# Shaping a minibinder for a DUF393 protein

The target is a DUF393 domain-containing protein from Actinomycetes: MSNLIPFNGKTVVLVDGECNFCRRAVAWLRPRISAEIYFYAYQTADLVTHGISIEECEKSVQLIKGSYRSSGARAIADLLTLAGGAYRGVALTVRTLGKVSDFGYDWIARNRGSELVTKISQFLPEDPDPLD

The starting design is an 88-residue minibinder: GLLLLLHALKNKNFTKETFEDFVNLSPEEQIEVYEEYKEPYYQYSAAYPIYRAFKKYGTEEQIEAAREWYRYYRDYYREYERYYRRNQ

Modelled complex:
Amino acid sequence: MSNLIPFNGKTVVLVDGECNFCRRAVAWLRPRISAEIYFYAYQTADLVTHGISIEECEKSVQLIKGSYRSSGARAIADLLTLAGGAYRGVALTVRTLGKVSDFGYDWIARNRGSELVTKISQFLPEDPDPLD
Amino acid sequence: GLLLLLHALKNKNFTKETFEDFVNLSPEEQIEVYEEYKEPYYQYSAAYPIYRAFKKYGTEEQIEAAREWYRYYRDYYREYERYYRRNQ
Repeated sequence: MSNLIPFNGKTVVLVDGECNFCRRAVAWLRPRISAEIYFYAYQTADLVTHGISIEECEKSVQLIKGSYRSSGARAIADLLTLAGGAYRGVALTVRTLGKVSDFGYDWIARNRGSELVTKISQFLPEDPDPLD
Repeated sequence: GLLLLLHALKNKNFTKETFEDFVNLSPEEQIEVYEEYKEPYYQYSAAYPIYRAFKKYGTEEQIEAAREWYRYYRDYYREYERYYRRNQ
């Protein structure tokens, strides 16, 4: 009996469903994106069929659309581009910074339980059910 | 019953009533909920909404127990995936 969510050609963003910071980030981001996009907890998504390892999802956010895939800081930039307006400028900055953005994203990802990241999360909305 | 819980998990319709049905199962029946999925990844995927429900509706003691079960299936799948991936 399969309990996994297929992607079915949708634009899918895989996040850690047990990460409070990540859930709050989605709650902030979702209403700013008008394009049809689905935020799934990677715990519920059909990773194997799409060749995505759970290890990759544990390390960073994954964005998938058909054969296109991005992760970490690049996925964040992609999402900000979809949000539009001034966020396209922020997305460009993230892409321009390249490996610096990757390092910054990776540090936050490794330190999601830290006092600093928890304090930053306070500026993000609470939503008991932000994911699809 | 067990079939109703499995339908609720499949349809992502895990309510307070469904939570209460789960906690009223015997320990053996609770384990059967996970075992009905057969494969480690499906079991881990089932453990996730159950743990979310416990955090929403459960007592602190129940939440702690559910966390241990969630971590068990997460770790089980991680080891299975690493072994299987590396040996294919």

The site spans the target's N-terminal tail (Met1 to Ile5), a loop bearing Gly17 and Glu18, and a partly helical stretch from Ala41 to Glu58. The binder meets it mainly with its fourth and fifth helices.

Every structure and binding effect here comes from a prediction model, so each is a plausible guess rather than a measurement. Each round makes one or more swaps in the baseline, the best design so far.

## Along the fourth and fifth helices

What happens with serine in place of the binder's Tyr48, phenylalanine in place of Tyr77 and tyrosine in place of Arg78? The predicted effect is strongly negative. Tyr48, on the fourth helix, lies against target Gly17, Glu18, Ala41, Gln43 and Thr44. On the fifth, Tyr77 touches target Ile54 and Arg78 pairs with target Glu58. The variant has no reliable placement, and no single swap can take the blame.

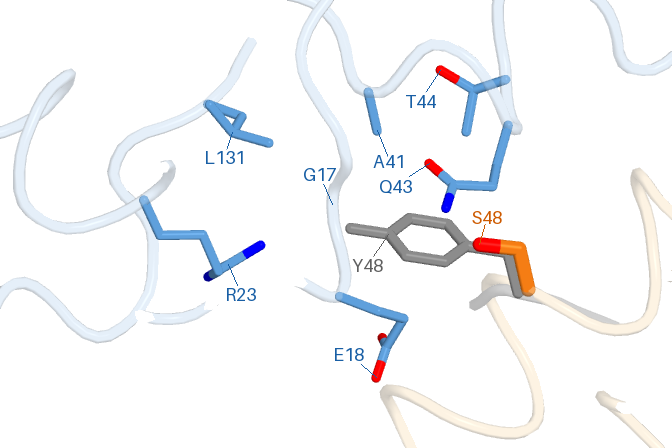
Serine (orange) in place of Tyr48 (gray), overlaid on the earlier pose, with target residues (blue) including Gly17, Glu18 and Gln43. Here and below, any dashes link polar atoms that lie close in one sampled model; only those that persist from model to model count as bonds in the text.

How about arginine in place of Tyr77? This is a far poorer predicted binder, with no dependable pose. The aromatic ring rests on target Ile54, and a flexible, charged side chain probably makes a worse partner for that hydrocarbon surface.

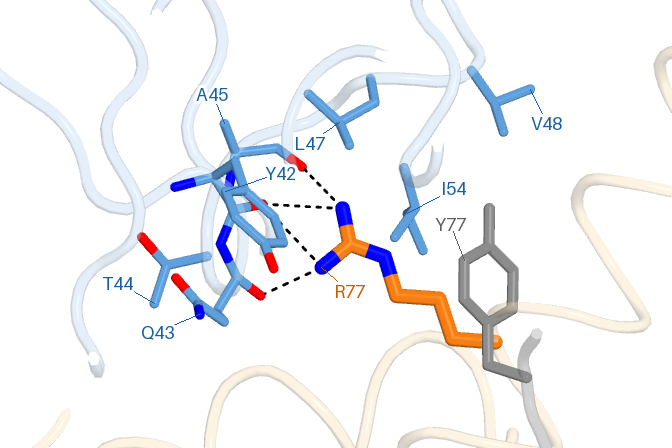
Arginine in place of Tyr77, with target Leu47, Val48 and Ile54.

And tyrosine in place of Glu81, one helical turn along? The swap is predicted to diminish binding sharply. Glu81 sits against target Ser53 and Ile54 and hydrogen-bonds to the latter's backbone. The new pose is uncertain, but a bulky ring may be unable to reproduce the carboxylate's bond.

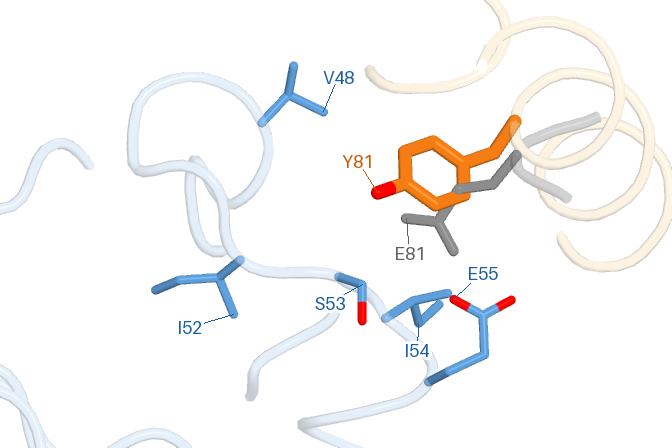
Tyrosine in place of Glu81, with target Ser53, Ile54 and Glu55.

On the fourth helix, what does valine in place of Ser45 do? It is predicted to be highly deleterious. Serine hydrogen-bonds to the backbone of target Gln43. Valine has no hydroxyl to offer, which may be why no convincing complex emerges.

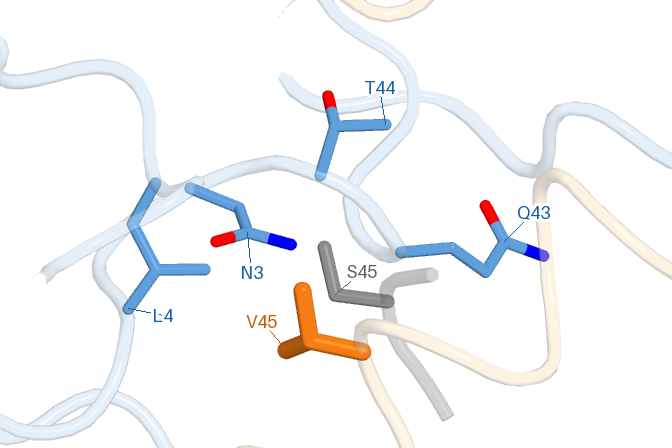
Valine in place of Ser45, with target Asn3, Leu4, Gln43 and Thr44.

What about histidine in place of Tyr77? The predicted effect is negative, though milder than with arginine, and the pose is again unresolved. Histidine keeps a ring, but a smaller, more polar one that plausibly covers target Ile54 less well than tyrosine.

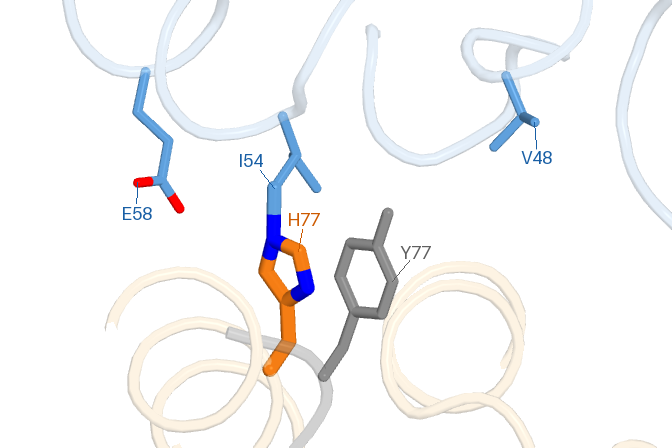
Histidine in place of Tyr77, with target Val48, Ile54 and Glu58.

## Around the target's N-terminal tail

How does glutamine in place of Pro49 fare? It is predicted to boost binding. Proline makes no lasting contact, glutamine only grazes target Asn3, and binder Tyr48 loses its hydrogen bond to the backbone of target Gly17, so contacts do not explain the gain. Proline lacks the backbone hydrogen that helices use, and removing it may steady the fourth helix. Gln49 joins the baseline.

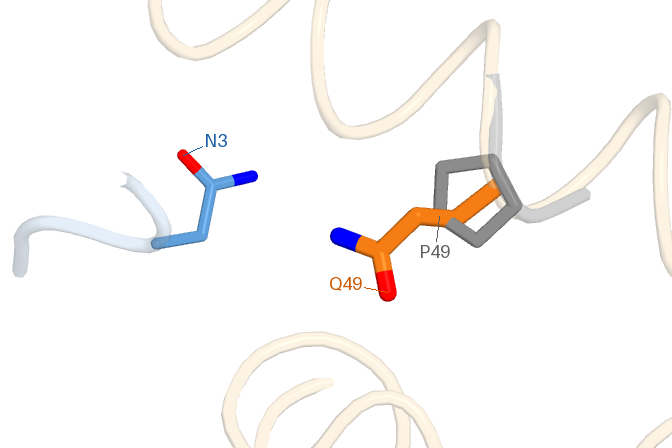
Glutamine in place of Pro49, with target Asn3.

What follows from serine in place of Tyr37, leucine in place of Ala46 and histidine in place of Arg78? Together they make a much poorer predicted binder. In the baseline, loop residue Tyr37 leans on target Asn3, Ala46 brushes it, and Arg78 forms a salt bridge with target Glu58. Lost contacts or crowding could be responsible, but with three swaps and no trustworthy pose, the cause stays open.

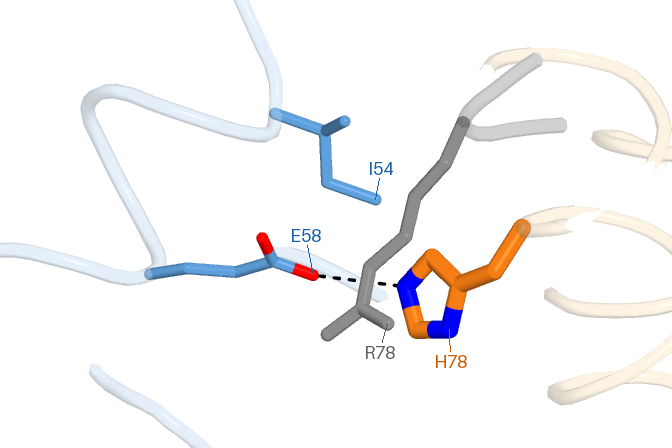
Histidine in place of Arg78, with target Ile54 and Glu58.

What if a binder loop carries glutamate in place of Lys12? The charge reversal is predicted to be strongly deleterious. Lysine touches target Ile5, whereas glutamate meets target Asn3. Farther off, binder Arg52 trades its salt bridge with target Glu18 for one with target Asp129. New contacts form along the tail too, suggesting a wider shift in how the binder sits.

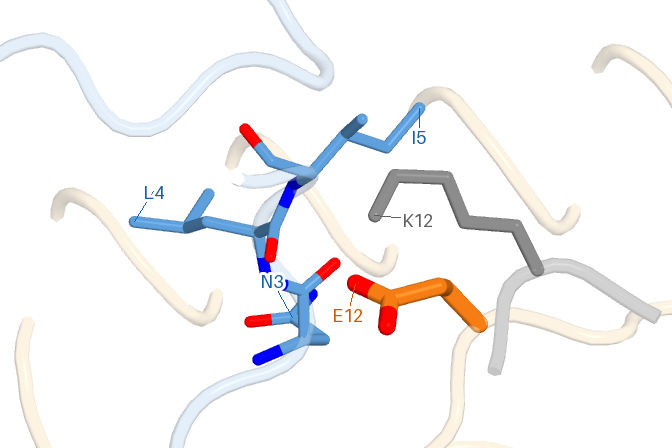
Glutamate in place of Lys12, with the old binder overlaid on the new pose beside target Asn3, Leu4 and Ile5.

How do phenylalanine in place of Lys10, alanine in place of Ser45 and arginine in place of Glu81 combine? They are predicted to diminish binding greatly. Position 10, on the first helix, moves from target Met1 to Asn3. Positions 45 and 81 both lose their hydrogen bonds to the target backbone. Arg81 gains salt bridges with target Glu55 and Glu58, apparently too little compensation, though this round isolates none of the swaps.

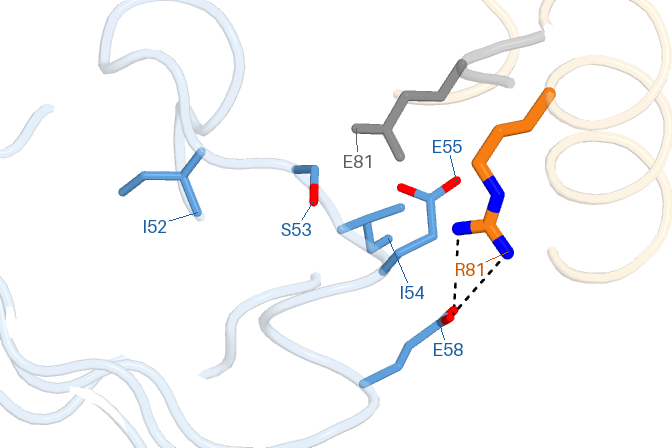
Arginine in place of Glu81, with target Ile54, Glu55 and Glu58.

What about glycine in place of Ser45? The predicted effect is very negative, and the binder cannot be placed with confidence. Like valine, glycine lacks a hydroxyl for the backbone of target Gln43. With larger and smaller residues both losing ground, that group seems to matter more than size.

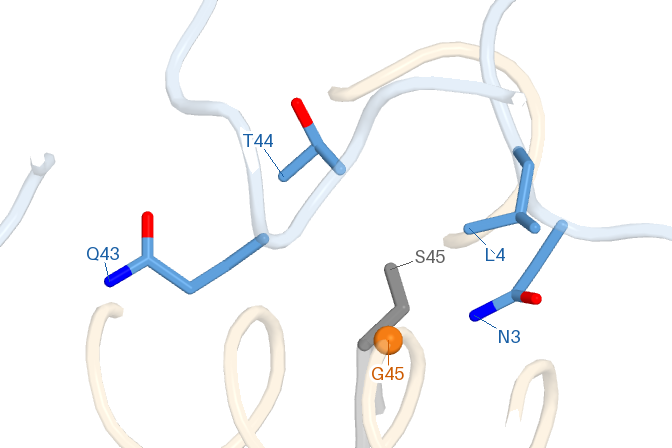
Glycine in place of Ser45, with target Asn3, Leu4, Gln43 and Thr44.

A turn earlier on that helix, what comes of glutamine in place of the binder's Tyr42? It gives a far better predicted binder. Both residues touch target Leu4 and bond to target Asn3 through their own backbone, and only tyrosine reaches target Ser2. The contacts leave the gain unexplained, although a slimmer, flexible side chain may fit more easily beside the tail. Gln42 is carried forward with Gln49.

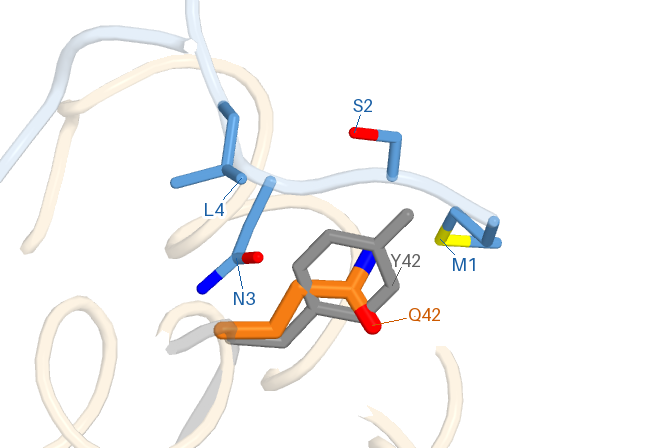
Glutamine in place of binder Tyr42, with target Met1, Ser2, Asn3 and Leu4.

## Around target Glu18 and Gln43

What does glutamate in place of Tyr48 do? It is predicted to be severely deleterious, leaving no credible pose. Tyrosine spans target Gly17, Glu18, Ala41, Gln43 and Thr44. Like the earlier serine, glutamate probably cannot fill that space, and its charge may also repel target Glu18.

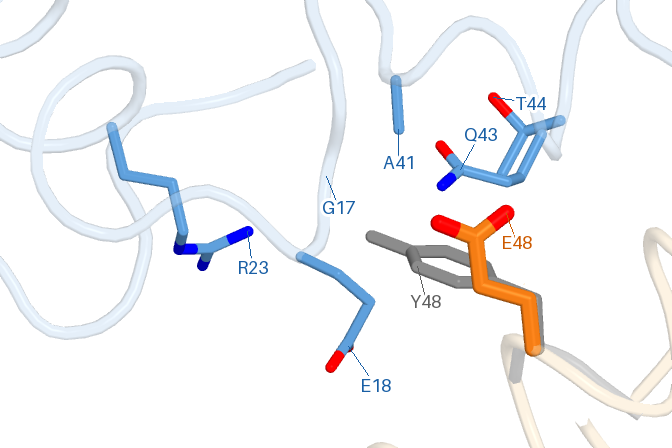
Glutamate in place of Tyr48, overlaid on the earlier pose, with target Gly17, Glu18 and Gln43.

And threonine in place of Tyr70, on the fifth helix? Here the predicted effect is large and negative. Tyrosine lies against target Glu18 and hydrogen-bonds to target Gln43, while threonine merely skims Glu18. It has a hydroxyl too, but seemingly lacks the reach to use it.

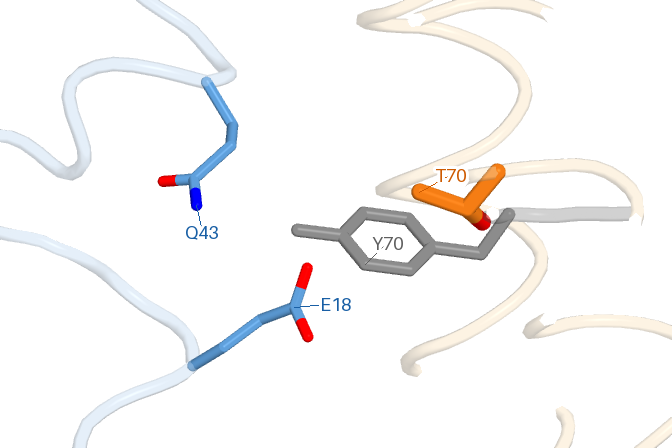
Threonine in place of Tyr70, with target Glu18 and Gln43.

With Gln42 in the baseline, how does glycine in place of Ser45 fare? It is again predicted to diminish binding, less severely this time. Glycine makes only faint contact with target Asn3, Leu4 and Gln43, and the bond to the Gln43 backbone is gone. Binder Tyr41 also loses a bond to the backbone of target Tyr42, so serine may help position its neighbors.

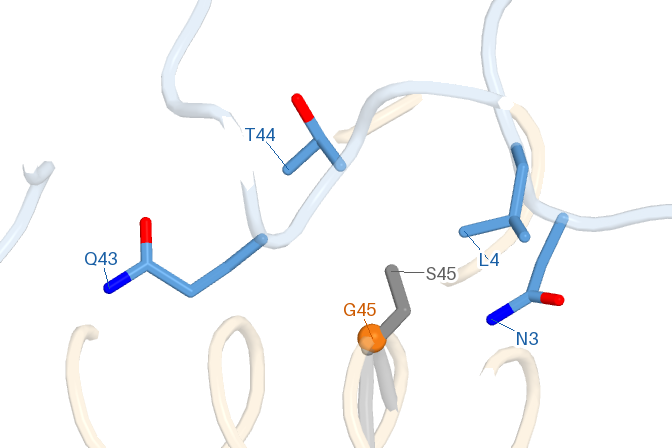
Glycine in place of Ser45, with target Asn3, Leu4, Gln43 and Thr44.

## From the target's tail across to Ile54

What happens with methionine in place of Lys12, histidine in place of Tyr37 and isoleucine in place of Tyr41? The set is predicted to be beneficial. Met12 gives up lysine's bond to the backbone of target Asn3 but lies against target Asn3, Leu4, Ile5 and Thr44. His37 keeps tyrosine's contact with that asparagine. Ile41 loses the bond to target Tyr42, retains target Leu4 and Leu47, and adds Val48.

Binder Ser45 meanwhile switches its hydrogen bond to the backbone of target Asn3, and Arg78 reaches target Ile54. Better hydrophobic packing is a reasonable reading, though no swap can be credited alone. All three enter the baseline.

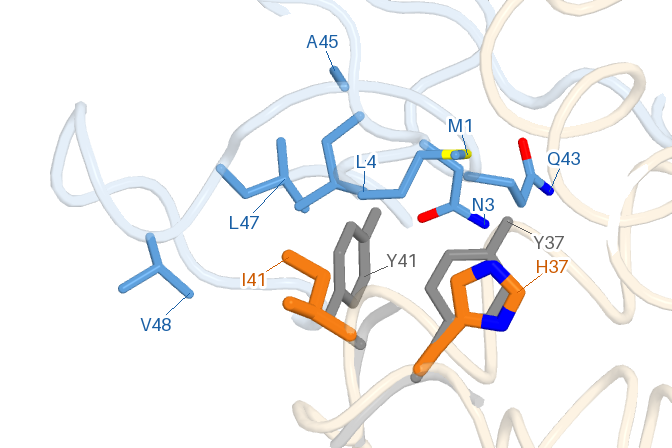
Isoleucine in place of Tyr41 and histidine in place of Tyr37, with target Asn3, Leu4, Leu47 and Val48.

What about threonine in place of Gln49, histidine in place of Arg52 and valine in place of Glu81? This round yields a much poorer predicted binder, with no reliable pose. Gln49 only brushes target Asn3 and Thr44, but Arg52 pairs with target Glu18 and bonds to the backbone of Gly17, and Glu81 bonds to that of target Ile54. Losing these polar links could explain the drop, though their shares cannot be separated.

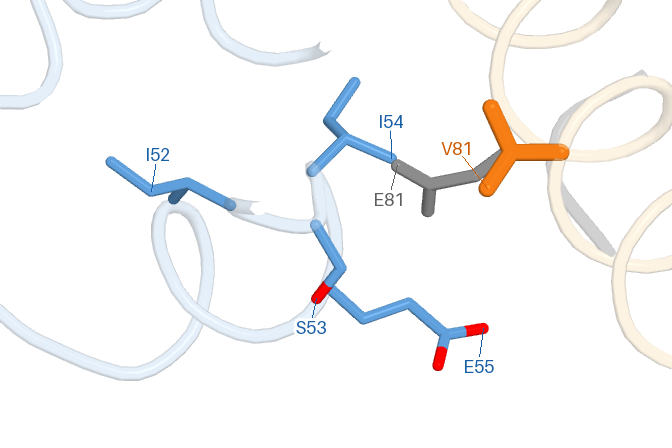
Valine in place of Glu81, overlaid on the earlier pose, with target Ser53, Ile54 and Glu55.

## The whole interface

The best design carries Met12, His37, Ile41, Gln42 and Gln49. It has a confidently modelled interface and is a far better predicted binder than the start: GLLLLLHALKNMNFTKETFEDFVNLSPEEQIEVYEEHKEPIQQYSAAYQIYRAFKKYGTEEQIEAAREWYRYYRDYYREYERYYRRNQ

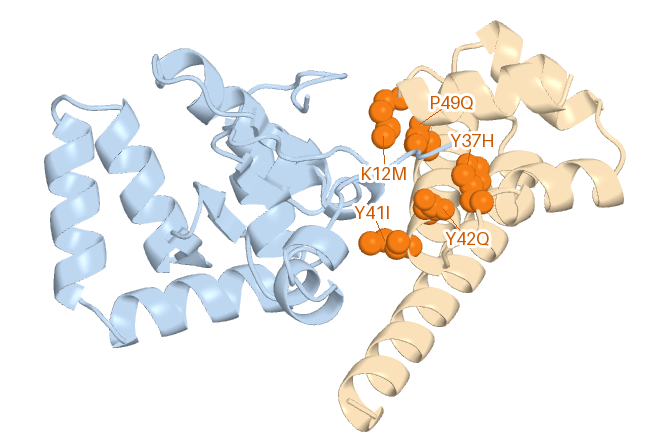
The final complex, with the target pale blue, the binder pale orange and side chains that differ from the start as orange spheres.

The predictions favor large aromatic side chains at three binder positions: Tyr48 and Tyr70 against target Glu18 and Gln43, and Tyr77 on target Ile54. They also favor a small hydroxyl at 45 and glutamate at 81, both bonding to the target backbone. The best model pairs binder Arg52 and Lys55 with target Glu18, and arginines 78, 82 and 85 with target Glu58 or Glu55, though none is tested alone.

Near the target's tail, the predictions prefer glutamine to tyrosine at binder position 42 and to proline at 49. Hydrophobic side chains at 12 and 41 are favored as a package with His37. The models argue against shrinking or charging the three aromatic anchors, removing the hydroxyl at 45, replacing Glu81, or putting glutamate at 12.